# Edits to a nanobody against ribosomal protein bS20

The target was the bacterial small ribosomal subunit protein bS20.

Target sequence: MPNIKSAEKRVKQSEKRRIRNASQKSALRTAVKAAEVATTQNDVEKAKDALLNATKKLDKAVTKGLLHKNAAARKKSRLAKKVNALSAQA

Starting nanobody, numbered sequentially along the chain: DVQLVESGGGLVQPGGSLRLSCAASESIDSTDVMAWYRQGPGEQRELVAVIFGDGFPWYADSVKGRFTISRDNAKNMVYLLMSNLRPEDTAVYYCNRNFGPPWGQGTQVTVSS

The predicted pose of the binder on its target:
Amino acid sequence: MPNIKSAEKRVKQSEKRRIRNASQKSALRTAVKAAEVATTQNDVEKAKDALLNATKKLDKAVTKGLLHKNAAARKKSRLAKKVNALSAQA
Amino acid sequence: DVQLVESGGGLVQPGGSLRLSCAASESIDSTDVMAWYRQGPGEQRELVAVIFGDGFPWYADSVKGRFTISRDNAKNMVYLLMSNLRPEDTAVYYCNRNFGPPWGQGTQVTVSS
Repeated sequence: MPNIKSAEKRVKQSEKRRIRNASQKSALRTAVKAAEVATTQNDVEKAKDALLNATKKLDKAVTKGLLHKNAAARKKSRLAKKVNALSAQA
Repeated sequence: DVQLVESGGGLVQPGGSLRLSCAASESIDSTDVMAWYRQGPGEQRELVAVIFGDGFPWYADSVKGRFTISRDNAKNMVYLLMSNLRPEDTAVYYCNRNFGPPWGQGTQVTVSS
């Protein structure tokens, strides 16, 4: 008799990881988008707050293996420059 | 890449003050977001303070009211003035440009009686 319960446990554990990873990646995309949206709305204070929130989530995503550190660094740098440019126009 | 050299760390008693300095090897300007991170023993590196190109600062809640970040673009310097230091402020402090690499060696701050 094949080990059906062991296979079912493996599938359920794999599904839990997939759902958790998808939720974490979705939260990350939402935070990055919020920073980008705030810069397009010329709301400097909201843009700074969204940038800091996105930065924290990007750093955590790297630690959790959801994102490569180089990809995170590029996203953080691009967002920071956009927010900084918005602030400098004053 | 810009090299960042942190200095000014040391051993200090609780309630004491230190000023950290960060020298950049190349020009920093109003398009750069400068920051200080810290990493305590066994901890992940955490963002402590940010100073945007227009001079606007941001601080983590744990240091707000005690730490002051500043920048002098003409001298390619960033500073962190730390007051009323607590044992939990013990960490290696890293200067950072635009939230990405490269990282410097950091400067050790130890707060102990």

Every structure and binding effect described here was predicted by computation, and none was measured.

1. The edit F to L at position 99, in the binder's CDR3, yielded a predicted looser binder than the starting sequence. F99 had rested against target L51, T55, K76 and A80, with a backbone hydrogen bond to K76. The candidate could not be placed reliably, so its contacts were unknown. Leucine may have been too small to cover this patch, and the edit was dropped.

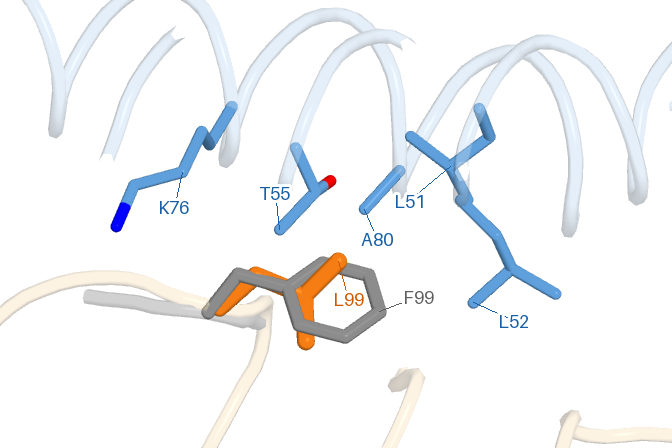
F to L at binder position 99, with the old side chain in gray, the new one in orange, and target L51, L52, T55, K76 and A80 in blue. Only one of the repeated predictions is pictured each time, with dashes for its possible hydrogen bonds; the text follows the consensus of the predictions, so the two can differ.

2. The short version for F to W at position 99: likely worse binding. Again no dependable complex emerged. Tryptophan is aromatic but bulkier than phenylalanine, so the site seemed to need a particular size and shape as well as hydrophobicity. The parent sequence kept F99.

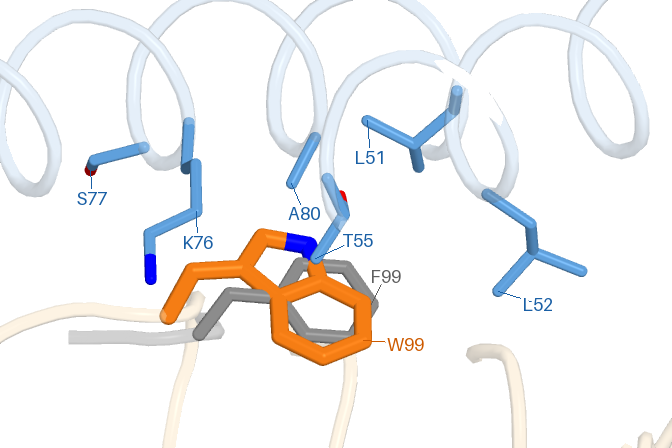
F to W at binder position 99, with target L51, T55, K76, S77 and A80.

3. With F to V at position 52, in CDR2, affinity was estimated to be lower than that of the parent sequence. Binder F52 had lain against target K48, L51 and V83. The candidate's placement was uncertain, but a short, branched valine plausibly could not reach this largely nonpolar surface. The edit was discarded.

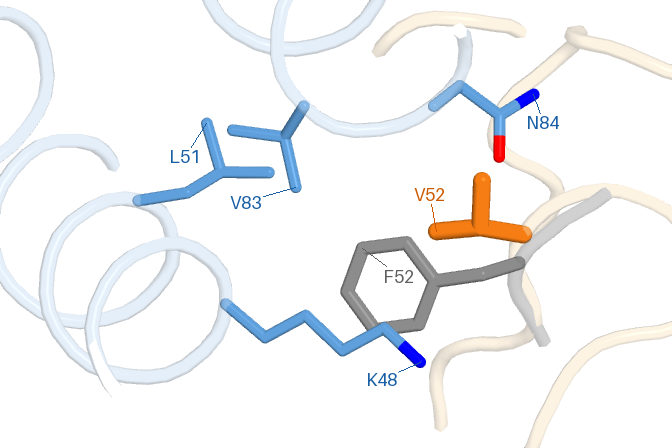
F to V at binder position 52, laid onto the parent's pose, with target K48, L51, V83 and N84.

4. Applied to the same parent, N in place of F at position 52 yielded a looser binder in the prediction. This candidate also lacked a trustworthy pose. A small polar amide was probably a poor partner for target L51 and V83, and F52 stayed.

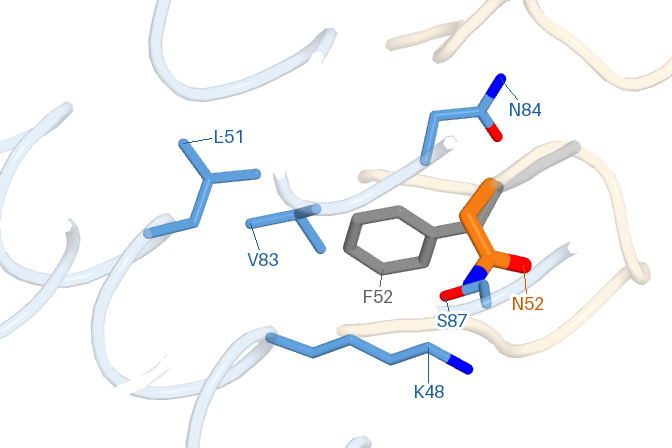
F to N at binder position 52, with target K48, L51, V83, N84 and S87.

5. For F to L at position 52 together with D to N at position 54, the forecast was better binding. Binder L52 only grazed target K48, V83, N84 and S87. Binder D54 had formed a salt bridge with target K48 and touched S87, whereas the neutral N54 hydrogen-bonded to the S87 backbone. Elsewhere, binder D32 lost its backbone hydrogen bond to target N84, and F99 lost its L51 contact and its backbone bond to K76. These losses left the gain hard to explain, and neither edit could be credited alone. The candidate became the parent sequence.

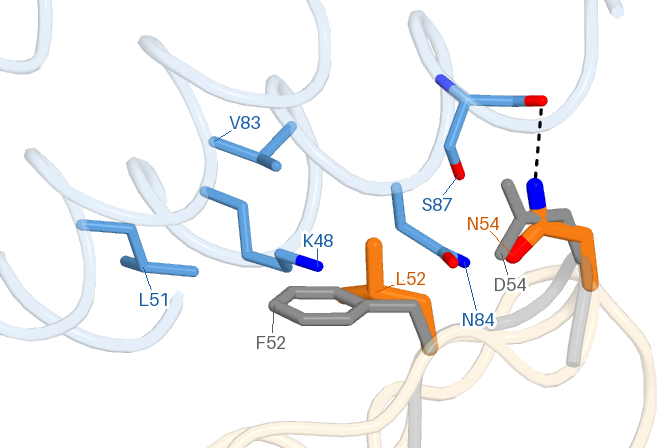
F to L at binder position 52 and D to N at 54, with target K48, L51, V83, N84 and S87.

6. The affinity of the candidate with L to V at position 52 was estimated to be far lower than the parent's. No convincing complex was obtained. Although leucine's contacts had been light, its extra length apparently mattered, consistent with the earlier valine result. L52 was retained.

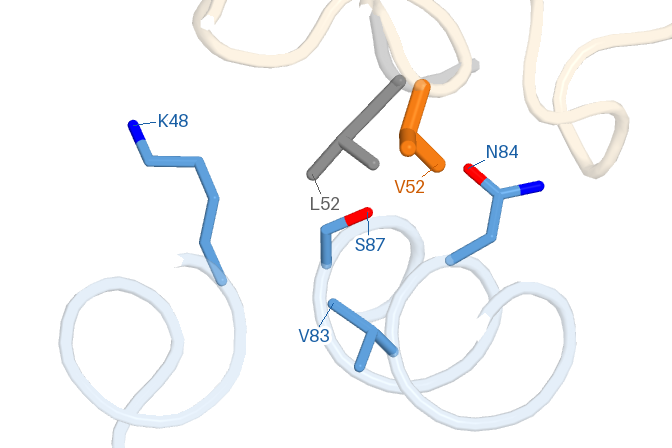
L to V at binder position 52, laid onto the parent's pose, with target K48, V83, N84 and S87.

7. G to S at position 53 with W to F at position 58, both in CDR2, yielded a much looser predicted binder. The G53 backbone had hydrogen-bonded to target N84, and W58 had leaned on target L52 and K56. The candidate had no reliable placement. Serine might have strained the loop, or the smaller ring might have fitted poorly, but the effects could not be separated. Both edits were dropped.

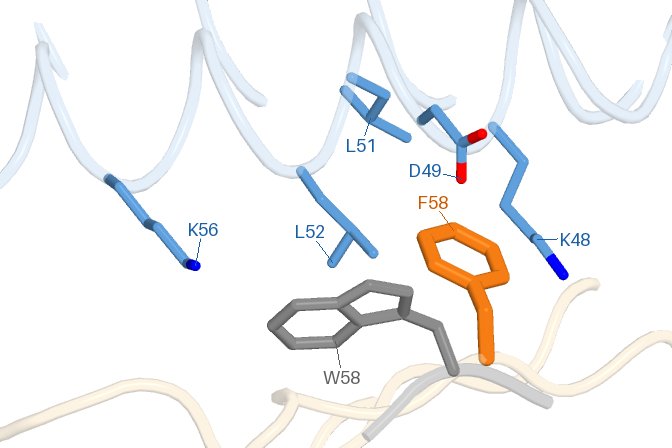
W to F at binder position 58, with target K48, D49, L51, L52 and K56.

8. The short version for P to T at position 101, in CDR3: likely no change. Proline had just brushed target A73, and threonine made no lasting contact. The position appeared peripheral, and the parent sequence stood.

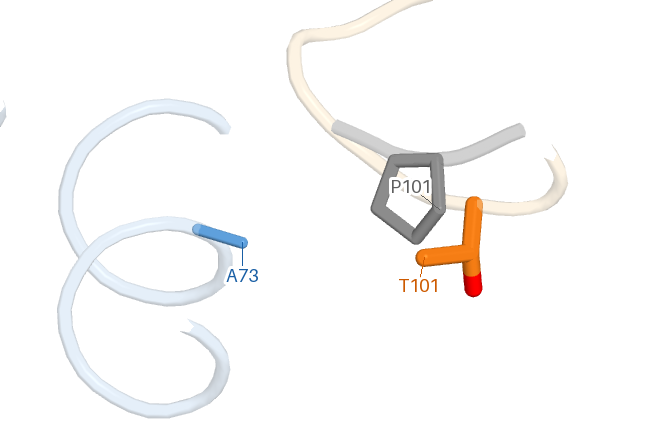
P to T at binder position 101, with target A73.

9. With F to W at position 56, in CDR2, estimated affinity was higher than the parent's. F56 had made only glancing contact with target K48, while W56 settled against both V44 and K48. The larger ring presumably buried more nonpolar surface, including the hydrocarbon stem of the lysine. The edit was carried forward.

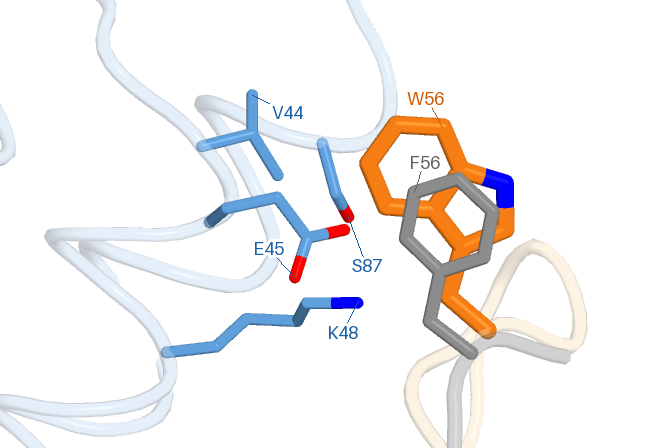
F to W at binder position 56, with target V44, E45, K48 and S87.

10. W to M at position 58 yielded a much tighter binder in the model. In this parent, W58 had contacted target K48 and L52. Methionine kept the same partners, while binder W56 lost its contact with K48, so the contacts did not explain the gain. A flexible, unbranched side chain may simply have fitted the helix surface better than a rigid ring. This candidate became the parent sequence.

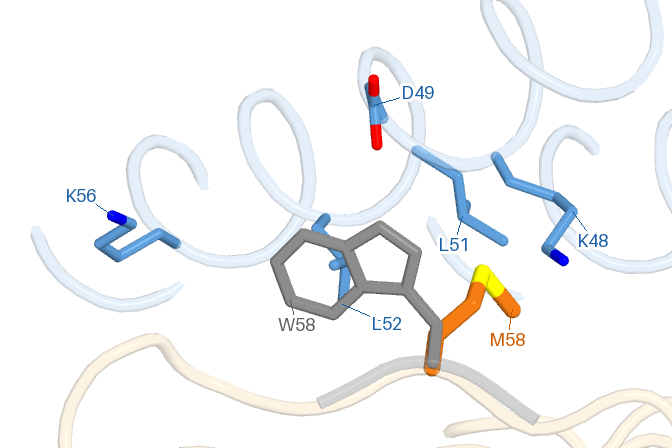
W to M at binder position 58, with target K48, D49, L51, L52 and K56.

11. For G to D at position 100, in CDR3, the expectation was unchanged binding. Glycine had skimmed target A73, and aspartate made a hydrogen bond to target S77. That bond may only have repaid the cost of stripping water from the carboxylate. G100 was kept.

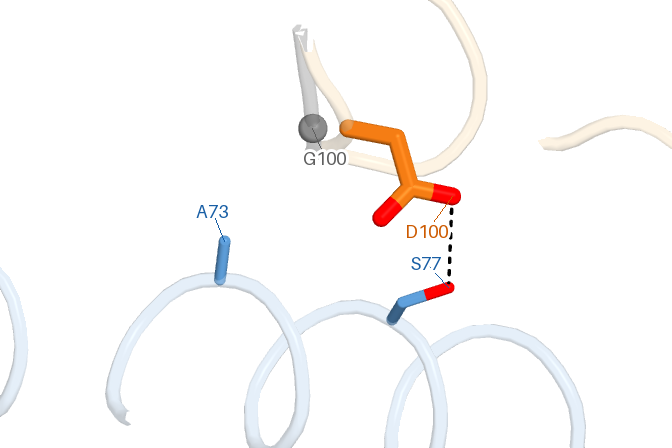
G to D at binder position 100, with target A73 and S77.

12. The candidate with F to D at position 99 had an estimated affinity far below the parent's. F99 had covered target T55, K76 and A80, and with aspartate the complex could not be modelled reliably. The nearby lysine's positive charge apparently could not compensate for losing the ring. The edit was rejected.

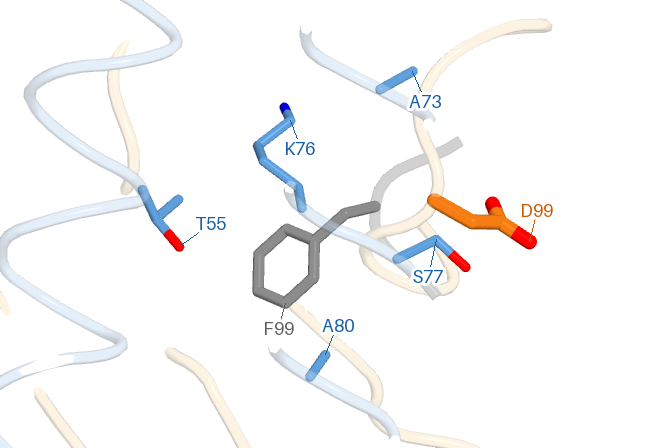
F to D at binder position 99, with target T55, A73, K76, S77 and A80.

13. W to Y at position 56 yielded a binder predicted to be equivalent to the parent. W56 had by then lain against target V44 and S87, whereas Y56 contacted K48. Binder T31 gained a backbone hydrogen bond to target N84, and N54 exchanged its bond to the S87 backbone for another to the same residue. These gains and losses seemed to balance, and W56 remained.

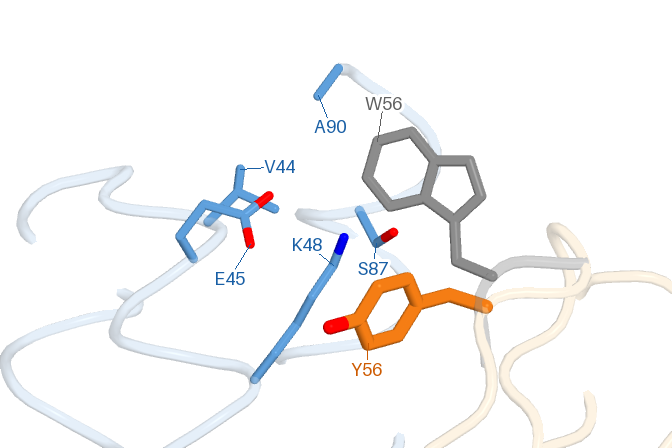
W to Y at binder position 56, with target V44, K48, S87 and A90.

14. The short version for L to S at position 52: likely much worse binding. In place of leucine's light contacts, serine touched target N84 and hydrogen-bonded to S87. Binder W56 gained contacts with target K48 and L86, and P57 a backbone bond to K48, while N98 lost contact with target K81. The new bonds apparently could not replace nonpolar bulk near target V83. The parent sequence was unchanged.

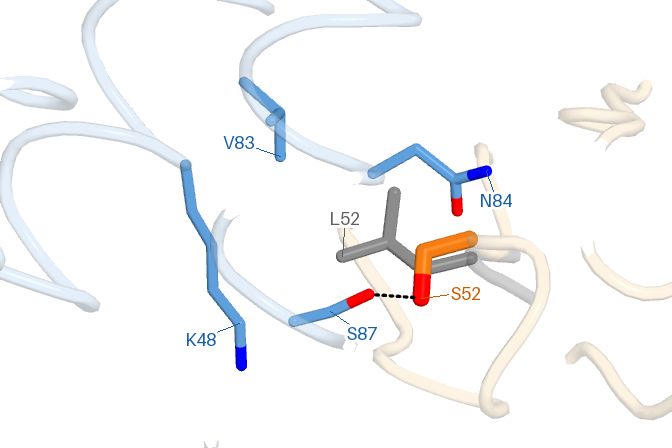
L to S at binder position 52, with target K48, V83, N84 and S87.

15. With L to F at position 52 and N to D at position 54, which restored the starting residues, estimated affinity was lower than the parent's. F52 again met target K48, L51 and V83, and D54 regained the K48 salt bridge in place of the bond to the S87 backbone. Binder W56 moved from target V44 and S87 to K48, M58 reached target D49, and T31 gained a backbone bond to N84. The result agreed with candidate 5 and suggested that a salt bridge need not be a net benefit. L52 and N54 stayed.

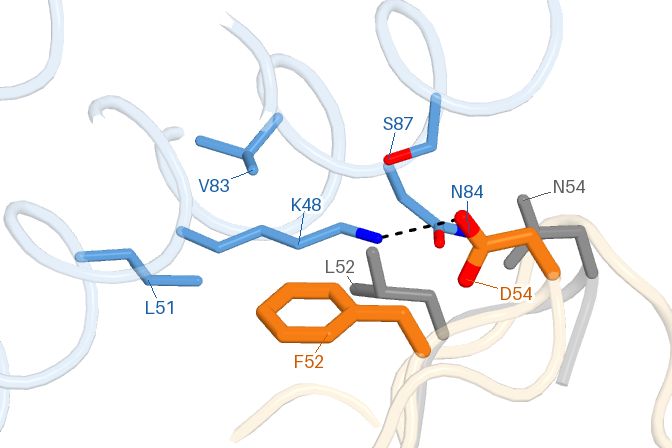
L to F at binder position 52 and N to D at 54, with target K48, L51, V83, N84 and S87.

16. L to F at position 52 with F to V at position 99 yielded a far looser predicted binder. F52 contacted target K48, L51, V83 and N84, but V99 reached only K76, giving up T55 and A80. Binder Y37 lost its contact with target D59 and its hydrogen bond to K76, and W56 traded V44 for K48. Damage at position 99 would fit the earlier candidates, although neither edit was isolated here. Both were dropped.

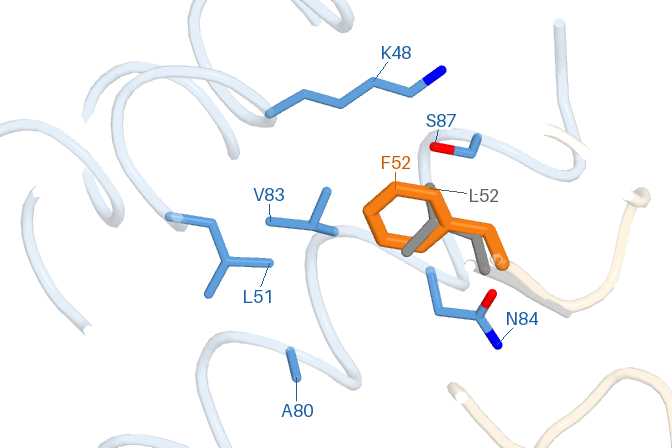
L to F at binder position 52, with target K48, L51, V83 and N84.

The best design was candidate 10, which carried F to L at position 52, D to N at 54, F to W at 56 and W to M at 58. It was predicted to bind far better than the start, with a confidently modelled interface.

Final sequence: DVQLVESGGGLVQPGGSLRLSCAASESIDSTDVMAWYRQGPGEQRELVAVILGNGWPMYADSVKGRFTISRDNAKNMVYLLMSNLRPEDTAVYYCNRNFGPPWGQGTQVTVSS

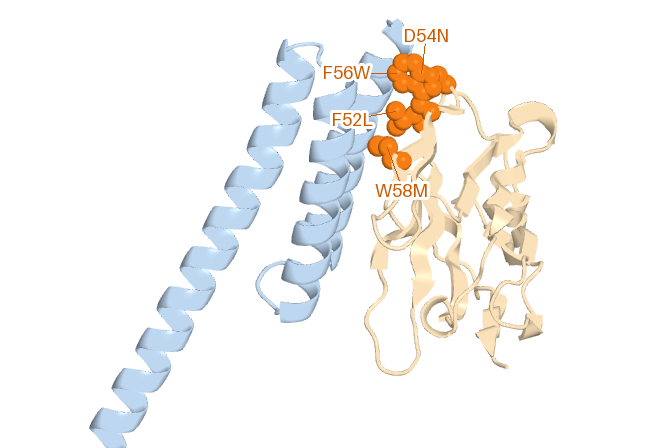
The final complex, with the target in pale blue, the binder in pale orange, and the side chains that differ from the start as orange spheres.

Against this largely helical surface, the predictions favored nonpolar side chains of well-matched size. Binder position 99 needed phenylalanine over target T55, K76 and A80. In CDR2, the preferred residues were methionine at 58 against target K48 and L52, tryptophan or tyrosine at 56, and leucine at 52 paired with asparagine at 54.

Other contacts in the final model looked worth preserving, though none was tested alone. The backbones of binder S30 and G53 bonded to target N84, and that of N98 to S77. Binder Y37 hydrogen-bonded to target D59 and K76, while binder V33, Q44 and L47 rested on target A80, T63 and T55, respectively.

The predictions argued against replacing F99, against short or polar residues at binder position 52, and against combining S53 with F58. The polar edits tried at positions 100 and 101 brought no predicted benefit.